Biochemist: The target is a DUF6794 domain-containing protein, possibly just one domain of it: MNKFLTPDEIAAVVFSRMNESDLNAVRTDAPTAEDMIRYHHGIGTSIRNEFGLWDAGNPHVKVDAAPNAQGVIDDPMFPDQVSHEILKKVWALVQTKTAA
The starting binder is an antibody Fv: VH: EVQLQESGPSLVKPSQTLSLTCSVTGDSITSYDWSWIRKFPGNKLEYMGYIVSFSYENYHPSLKSRISITRDTSKNQHYLQLSSVTTEDTATYYCANVPFDYWGEGTLVTVSA VL: DIVLTQSPATLSVTPGDSVSLSCRASQSVYRKLHWYQQKSHESPRLLIKYASTRESGIPSRFSGSGSGTDFTLSINSVETEDFGMYFCQQEKSNDLTFGGGTKLEIK
How does it sit?

Structural biologist: All structures and binding effects here are computed predictions, not measurements. Numbering runs sequentially along each chain, with HC for heavy and LC for light. The Fv lies across the target's helical stretch from Arg38 to Asn49. HC Phe54, in CDR-H2, nestles among target Met18, Asp22, Val26, Tyr39 and Ile43. CDR-H3 and LC Glu91 meet target His41, while LC Tyr30, Lys32 and Lys92 gather around the target's loop residue Trp54.

Biochemist: Take HC P99S with LC E91W. The proline rests against target His41, and the glutamate hydrogen-bonds to it.

Structural biologist: The predicted effect is negative. The design has no reliable placement, so its contacts are unknown. Trading a hydrogen-bond acceptor for a bulky indole may be costly, but the swaps cannot be separated.

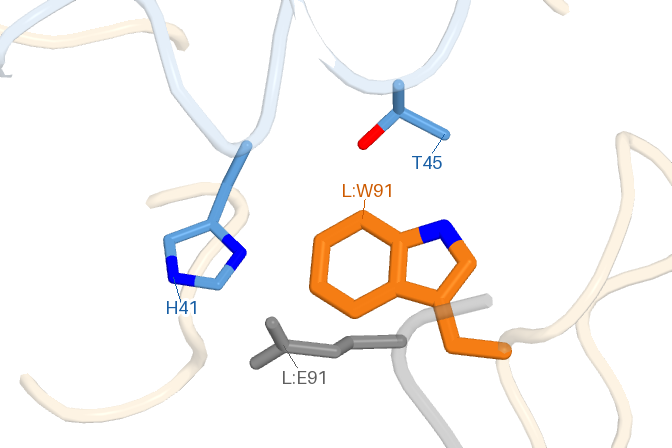
LC E91W near target His41 and Thr45, with the old side chain gray, the new one orange and target residues blue. Dashes in these pictures mark polar contacts in a single prediction; the description keeps to bonds found in a majority of the models.

Biochemist: Back at the start, what about HC V52I and F54D? Val52 grazes target Gly42, and Phe54 fills the pocket by target Tyr39.

Structural biologist: This is expected to be a much weaker binder, with no trustworthy arrangement. Aspartate probably suits a largely hydrophobic pocket poorly, especially beside target Asp22, though Ile52 may contribute.

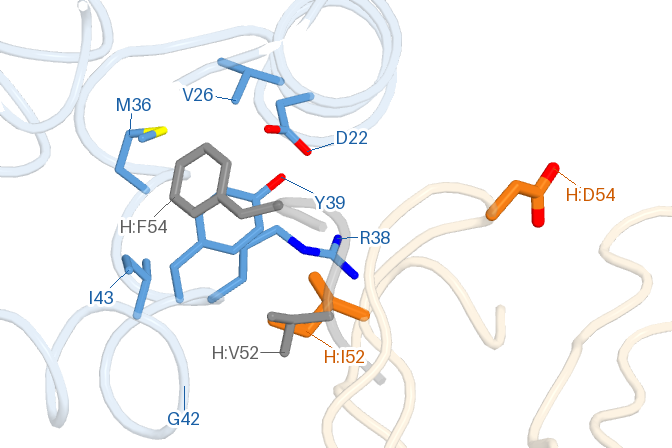
HC F54D and V52I, overlaid on the earlier complex, near target Asp22, Tyr39, Gly42 and Ile43.

Biochemist: And HC F54Y in that pocket, with LC Y30T? Tyr30 contacts target Trp54 and Val63 and hydrogen-bonds to the Trp54 backbone.

Structural biologist: The pair is predicted to destabilize the complex greatly. Again the placement is uncertain. The pocket may not accommodate a hydroxyl, or threonine may be too short to replace Tyr30.

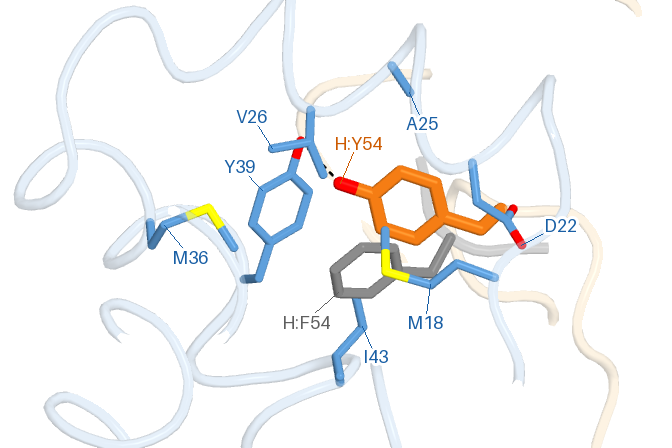
HC F54Y among target Met18, Asp22, Val26, Tyr39 and Ile43.

Biochemist: Next are HC D33E, HC F54L and LC N94S. Besides the pocket residue, that changes Asp33, which skims target Arg38, and Asn94, which touches target Thr45 and hydrogen-bonds to Ser46.

Structural biologist: The predicted effect is positive, and this becomes the baseline. Glu33 hydrogen-bonds to the target backbone at Gly42 and Ile43, Leu54 keeps the pocket contacts except Met18, and Ser94 makes only glancing contact. HC Tyr56 also gains a hydrogen bond to target Arg17. Glutamate's reach may help, but no swap earns individual credit.

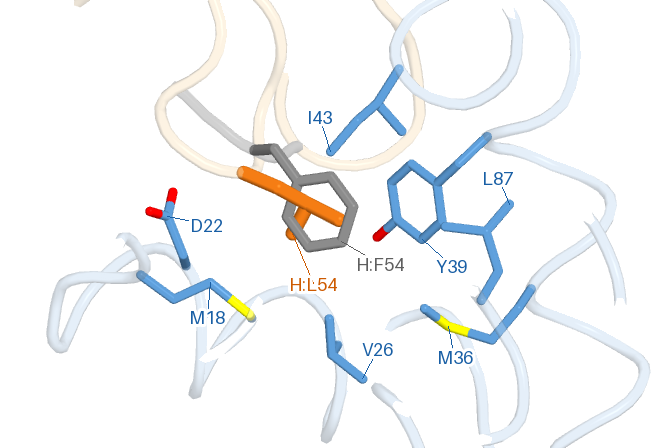
HC F54L among target Met18, Asp22, Val26, Tyr39 and Ile43.

Biochemist: What does HC S55G do? The serine hydrogen-bonds to target Asp22 through both backbone and side chain.

Structural biologist: It is predicted to stabilize the complex substantially, so it joins the baseline. Gly55 keeps the backbone bond. HC Glu33 gains a salt bridge to target Arg38, while HC Tyr50 and Val52 settle against target Ile43 and Tyr39, respectively. Glycine allows backbone angles that serine disfavors, which may let the loop seat better.

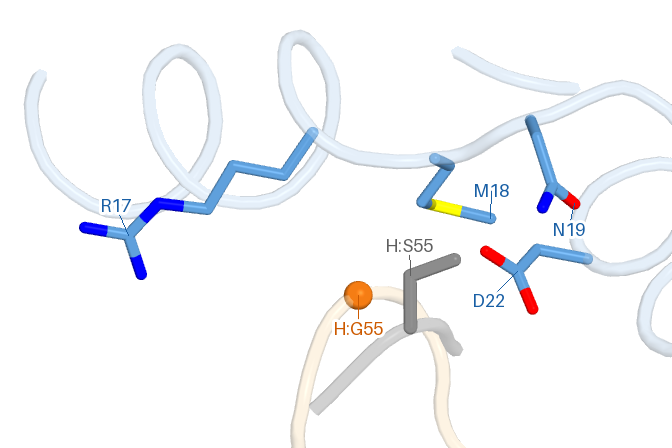
HC S55G near target Arg17, Met18, Asn19 and Asp22.

Biochemist: Now HC E33D and P99S. Glu33 has that salt bridge, touches target Tyr39 and lies near Asp29; Pro99 leans on target His41.

Structural biologist: The predicted effect is strongly negative. Ser99 still meets His41, but Asp33 contacts target Gly42 and Ile43 instead of Arg38. HC Thr30 and Tyr32 lose backbone hydrogen bonds to Arg38 too. A loosened hold on that arginine is plausible, although both designs containing Ser99 fare poorly.

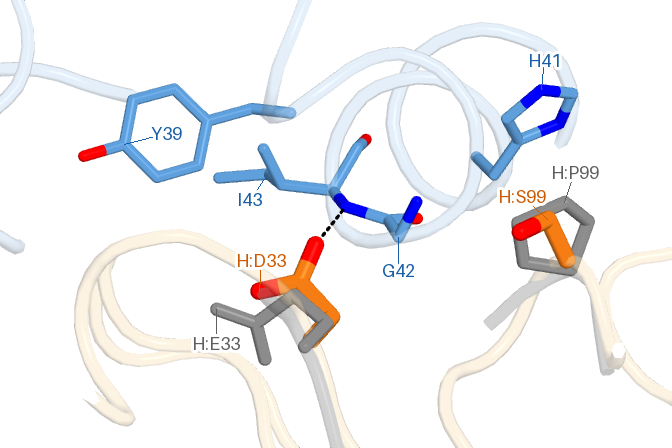
HC E33D and P99S near target Tyr39, His41, Gly42 and Ile43, with the old binder overlaid on the new complex.

Biochemist: How about HC S31D and LC S94L? Ser31 only brushes target Arg38, and Ser94 brushes target Thr45, Ser46 and Asn49.

Structural biologist: Expect a far weaker binder. Asp31 forms no salt bridge, and Leu94 remains in light contact. CDR-H2 loses contacts with target Asp22, Tyr39 and Ile43, suggesting a shifted fit, but the local contacts do not explain so large a drop.

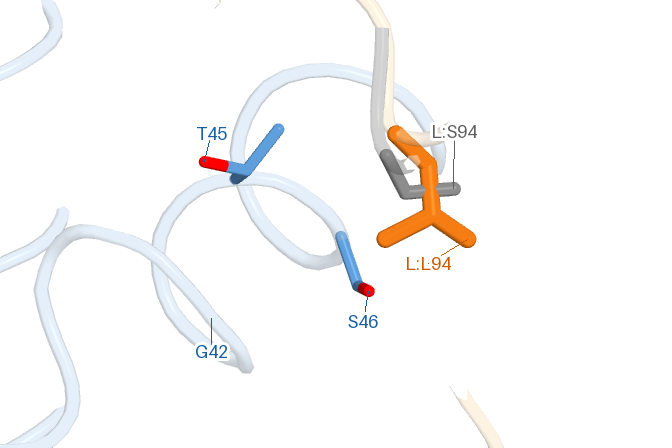
LC S94L beside target Gly42, Thr45 and Ser46.

Biochemist: What of HC L54F alone? In this baseline, leucine contacts target Met18, Val26, Tyr39 and Ile43, and its backbone bonds to Asp22.

Structural biologist: It is predicted to destabilize the complex. The ring reaches further, to target Val14 and Met36, but HC Glu33 loses its contacts with Arg38 and Tyr39, including the salt bridge. Filling the pocket more fully may come at a neighbor's expense in this setting.

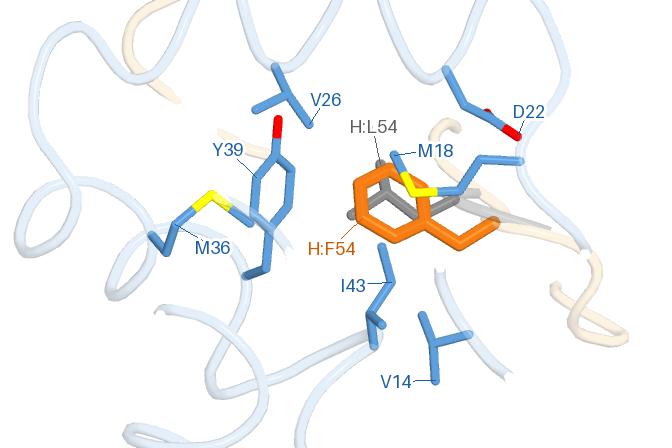
HC L54F among target Val14, Met18, Val26, Met36, Tyr39 and Ile43.

Biochemist: Suppose that pocket leucine changes by HC L54R, alongside LC S93K. Ser93 lightly touches target Thr45 and Asn49.

Structural biologist: The predicted effect is large and negative, and no dependable complex emerges. As with aspartate, a charge probably fits this pocket badly, though Lys93 could share the blame.

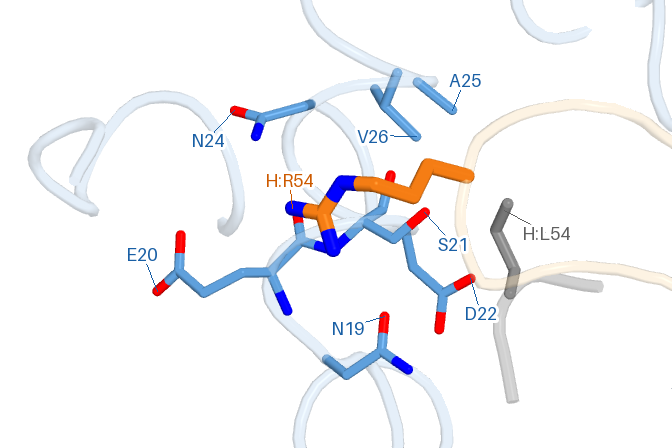
HC L54R, overlaid on the earlier complex, near target Asn19, Asp22, Ala25 and Val26.

Biochemist: Then HC P99G with LC K32E? Pro99 contacts target His41. Lys32 lies against target Trp54 and forms a salt bridge with Asp80, close to Arg48.

Structural biologist: This design is expected to be a stronger binder, and both swaps enter the baseline. Gly99 hardly meets His41. Glu32 stays against Trp54, trading a like charge at Arg48 for one at Asp80. HC Ser31 gains a backbone hydrogen bond to target Arg38, and LC Arg31 bonds to the target's Gly71 backbone, while HC Glu33 loses its salt bridge. Less repulsion from Arg48 or a freer CDR-H3 might help; neither is isolated.

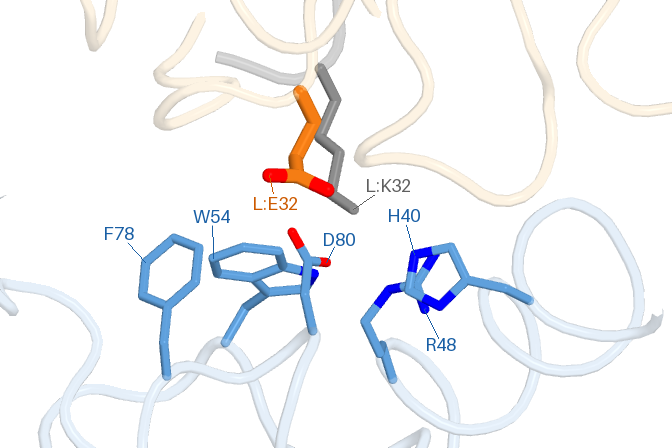
LC K32E near target His40, Arg48, Trp54, Phe78 and Asp80.

Biochemist: Consider LC Y30H and Y50S. Tyr30 holds target Trp54 and Val63, while Tyr50 hydrogen-bonds to target His40 and rests on His41.

Structural biologist: Together they are predicted to destabilize the complex severely. His30 keeps the packing but loses the bond to Trp54's backbone, and Ser50 makes no lasting contact. Both replacements probably lack tyrosine's reach.

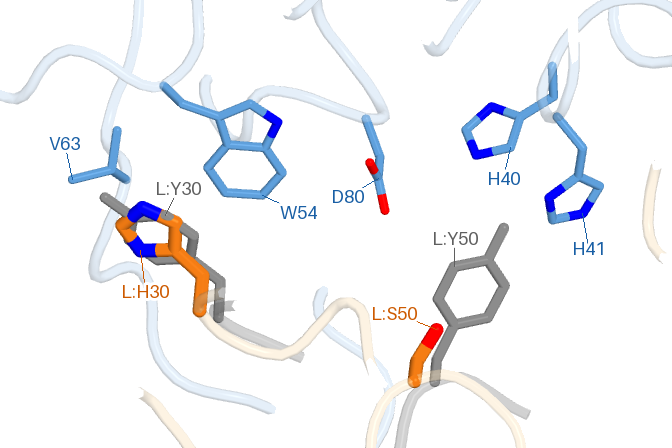
LC Y30H and Y50S near target His40, His41, Trp54 and Val63.

Biochemist: What about HC L54F on the present baseline, where leucine contacts target Asp22, Val26, Tyr39 and Ile43?

Structural biologist: The predicted effect is neutral, and leucine stays. Phenylalanine adds target Met18, while LC Tyr30 loses its hydrogen bond to Trp54. The earlier penalty may vanish because HC Glu33 no longer has a salt bridge to lose.

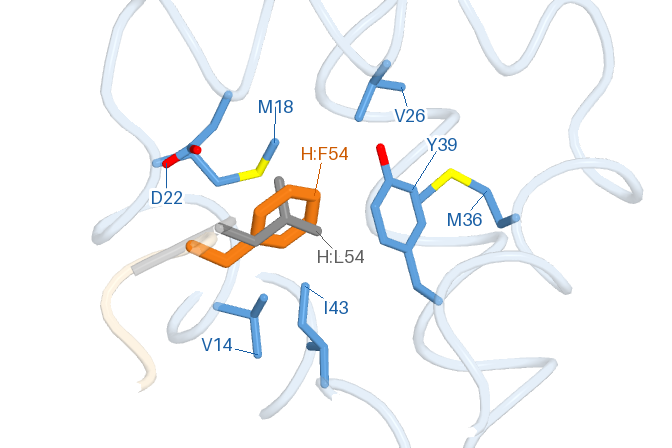
HC L54F among target Met18, Asp22, Val26, Tyr39 and Ile43.

Biochemist: And LC S93G, at the serine that skims target Thr45 and Asn49?

Structural biologist: Predicted binding is essentially unchanged, so serine is retained. Glycine makes the same faint contacts, suggesting that the hydroxyl contributes little.

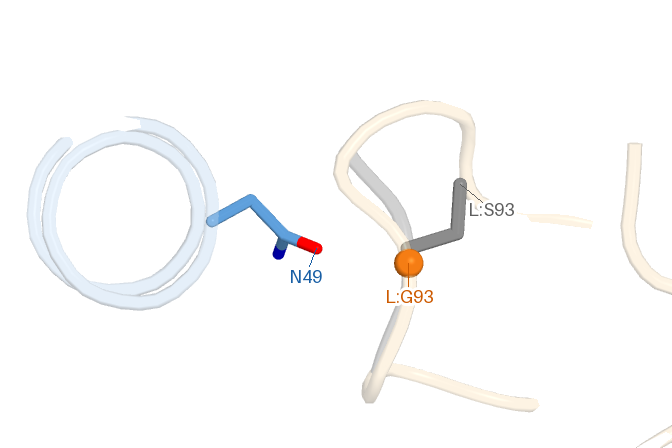
LC S93G beside target Asn49.

Biochemist: How do HC E33Q, S53I and V98Y fare? Glu33 touches target Tyr39, Ser53 grazes target Asp22 and Ile43, and Val98 sits against target His41.

Structural biologist: The design is expected to be a weaker binder. Gln33 and Tyr98 hydrogen-bond to the target backbone at Arg38 and His41, respectively, and Ile53 contacts Tyr39 and Ile43. However, HC Tyr50 loses its bond to the Ile43 backbone. The added bulk may disturb the fit, though the contacts leave the cause unclear.

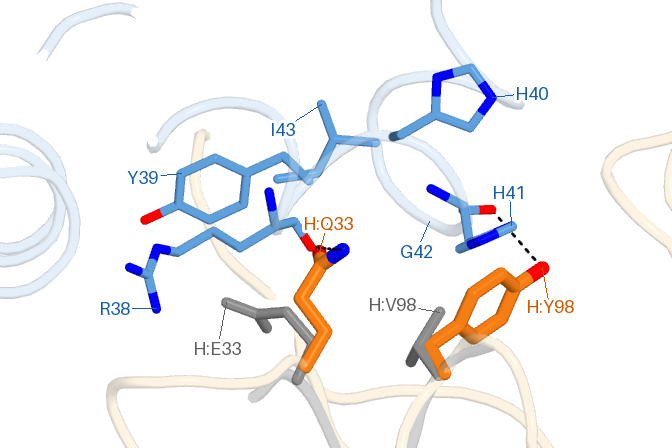
HC E33Q and V98Y along target Arg38 to Ile43.

Biochemist: What about HC L54F in the pocket, with HC Y56L and LC E91V? Tyr56 hydrogen-bonds to target Arg17 and Glu50 and touches Ile43 and Ser46. Glu91 hydrogen-bonds to target His41 and Thr45 and forms a salt bridge with Arg48.

Structural biologist: The predicted effect is negative. Phe54 extends to target Val14 and Met36, but Leu56 merely touches Ser46, and Val91 only His41. Since L54F alone is neutral on this baseline, the lost polar bonds are the likelier cause.

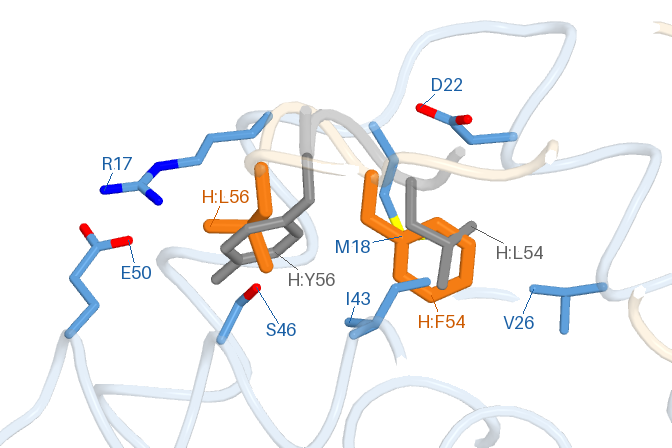
HC L54F and Y56L near target Arg17, Val26, Ile43, Ser46 and Glu50.

Biochemist: Which design comes out best overall?

Structural biologist: The one carrying HC D33E, F54L, S55G and P99G with LC K32E and N94S. It is expected to be a much stronger binder than the start, and its interface is confidently modelled: VH: EVQLQESGPSLVKPSQTLSLTCSVTGDSITSYEWSWIRKFPGNKLEYMGYIVSLGYENYHPSLKSRISITRDTSKNQHYLQLSSVTTEDTATYYCANVGFDYWGEGTLVTVSA VL: DIVLTQSPATLSVTPGDSVSLSCRASQSVYRELHWYQQKSHESPRLLIKYASTRESGIPSRFSGSGSGTDFTLSINSVETEDFGMYFCQQEKSSDLTFGGGTKLEIK

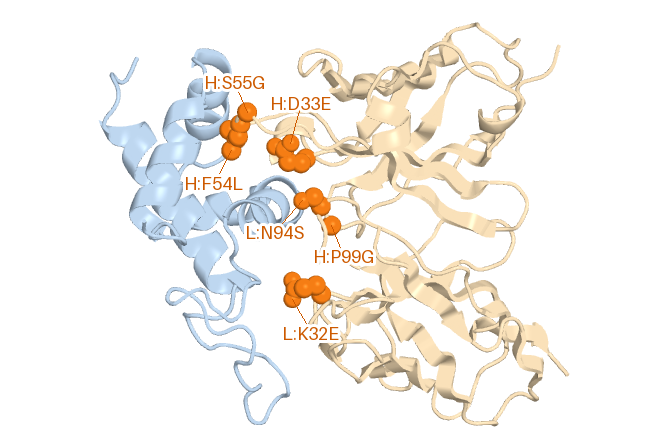
The final complex, with the target pale blue, the binder pale orange and the changed side chains as orange spheres.

Biochemist: So what does this target want?

Structural biologist: The predictions favor a hydrophobic side chain at HC 54, against target Val26, Tyr39 and Ile43; leucine matches or beats phenylalanine. Glycine at HC 55 is the clearest single gain. The CDR-H1 backbone holds target Arg38, with Glu33 alongside at Tyr39.

They also favor keeping tyrosines that both pack and hydrogen-bond: HC 50 and 56 around target Ile43, LC 30 at Trp54 and LC 50 at His40 and His41. LC 91 appears to need glutamate for His41, Thr45 and Arg48. HC Gly99 and LC Glu32 are supported only as a pair.

On the evidence of combined swaps, the predictions argue against charge at HC 54, serine at HC 99, shortening LC Tyr30, LC Tyr50 or HC Tyr56, and enlarging the lightly touching serines. Extra contacts alone do not make a better predicted binder.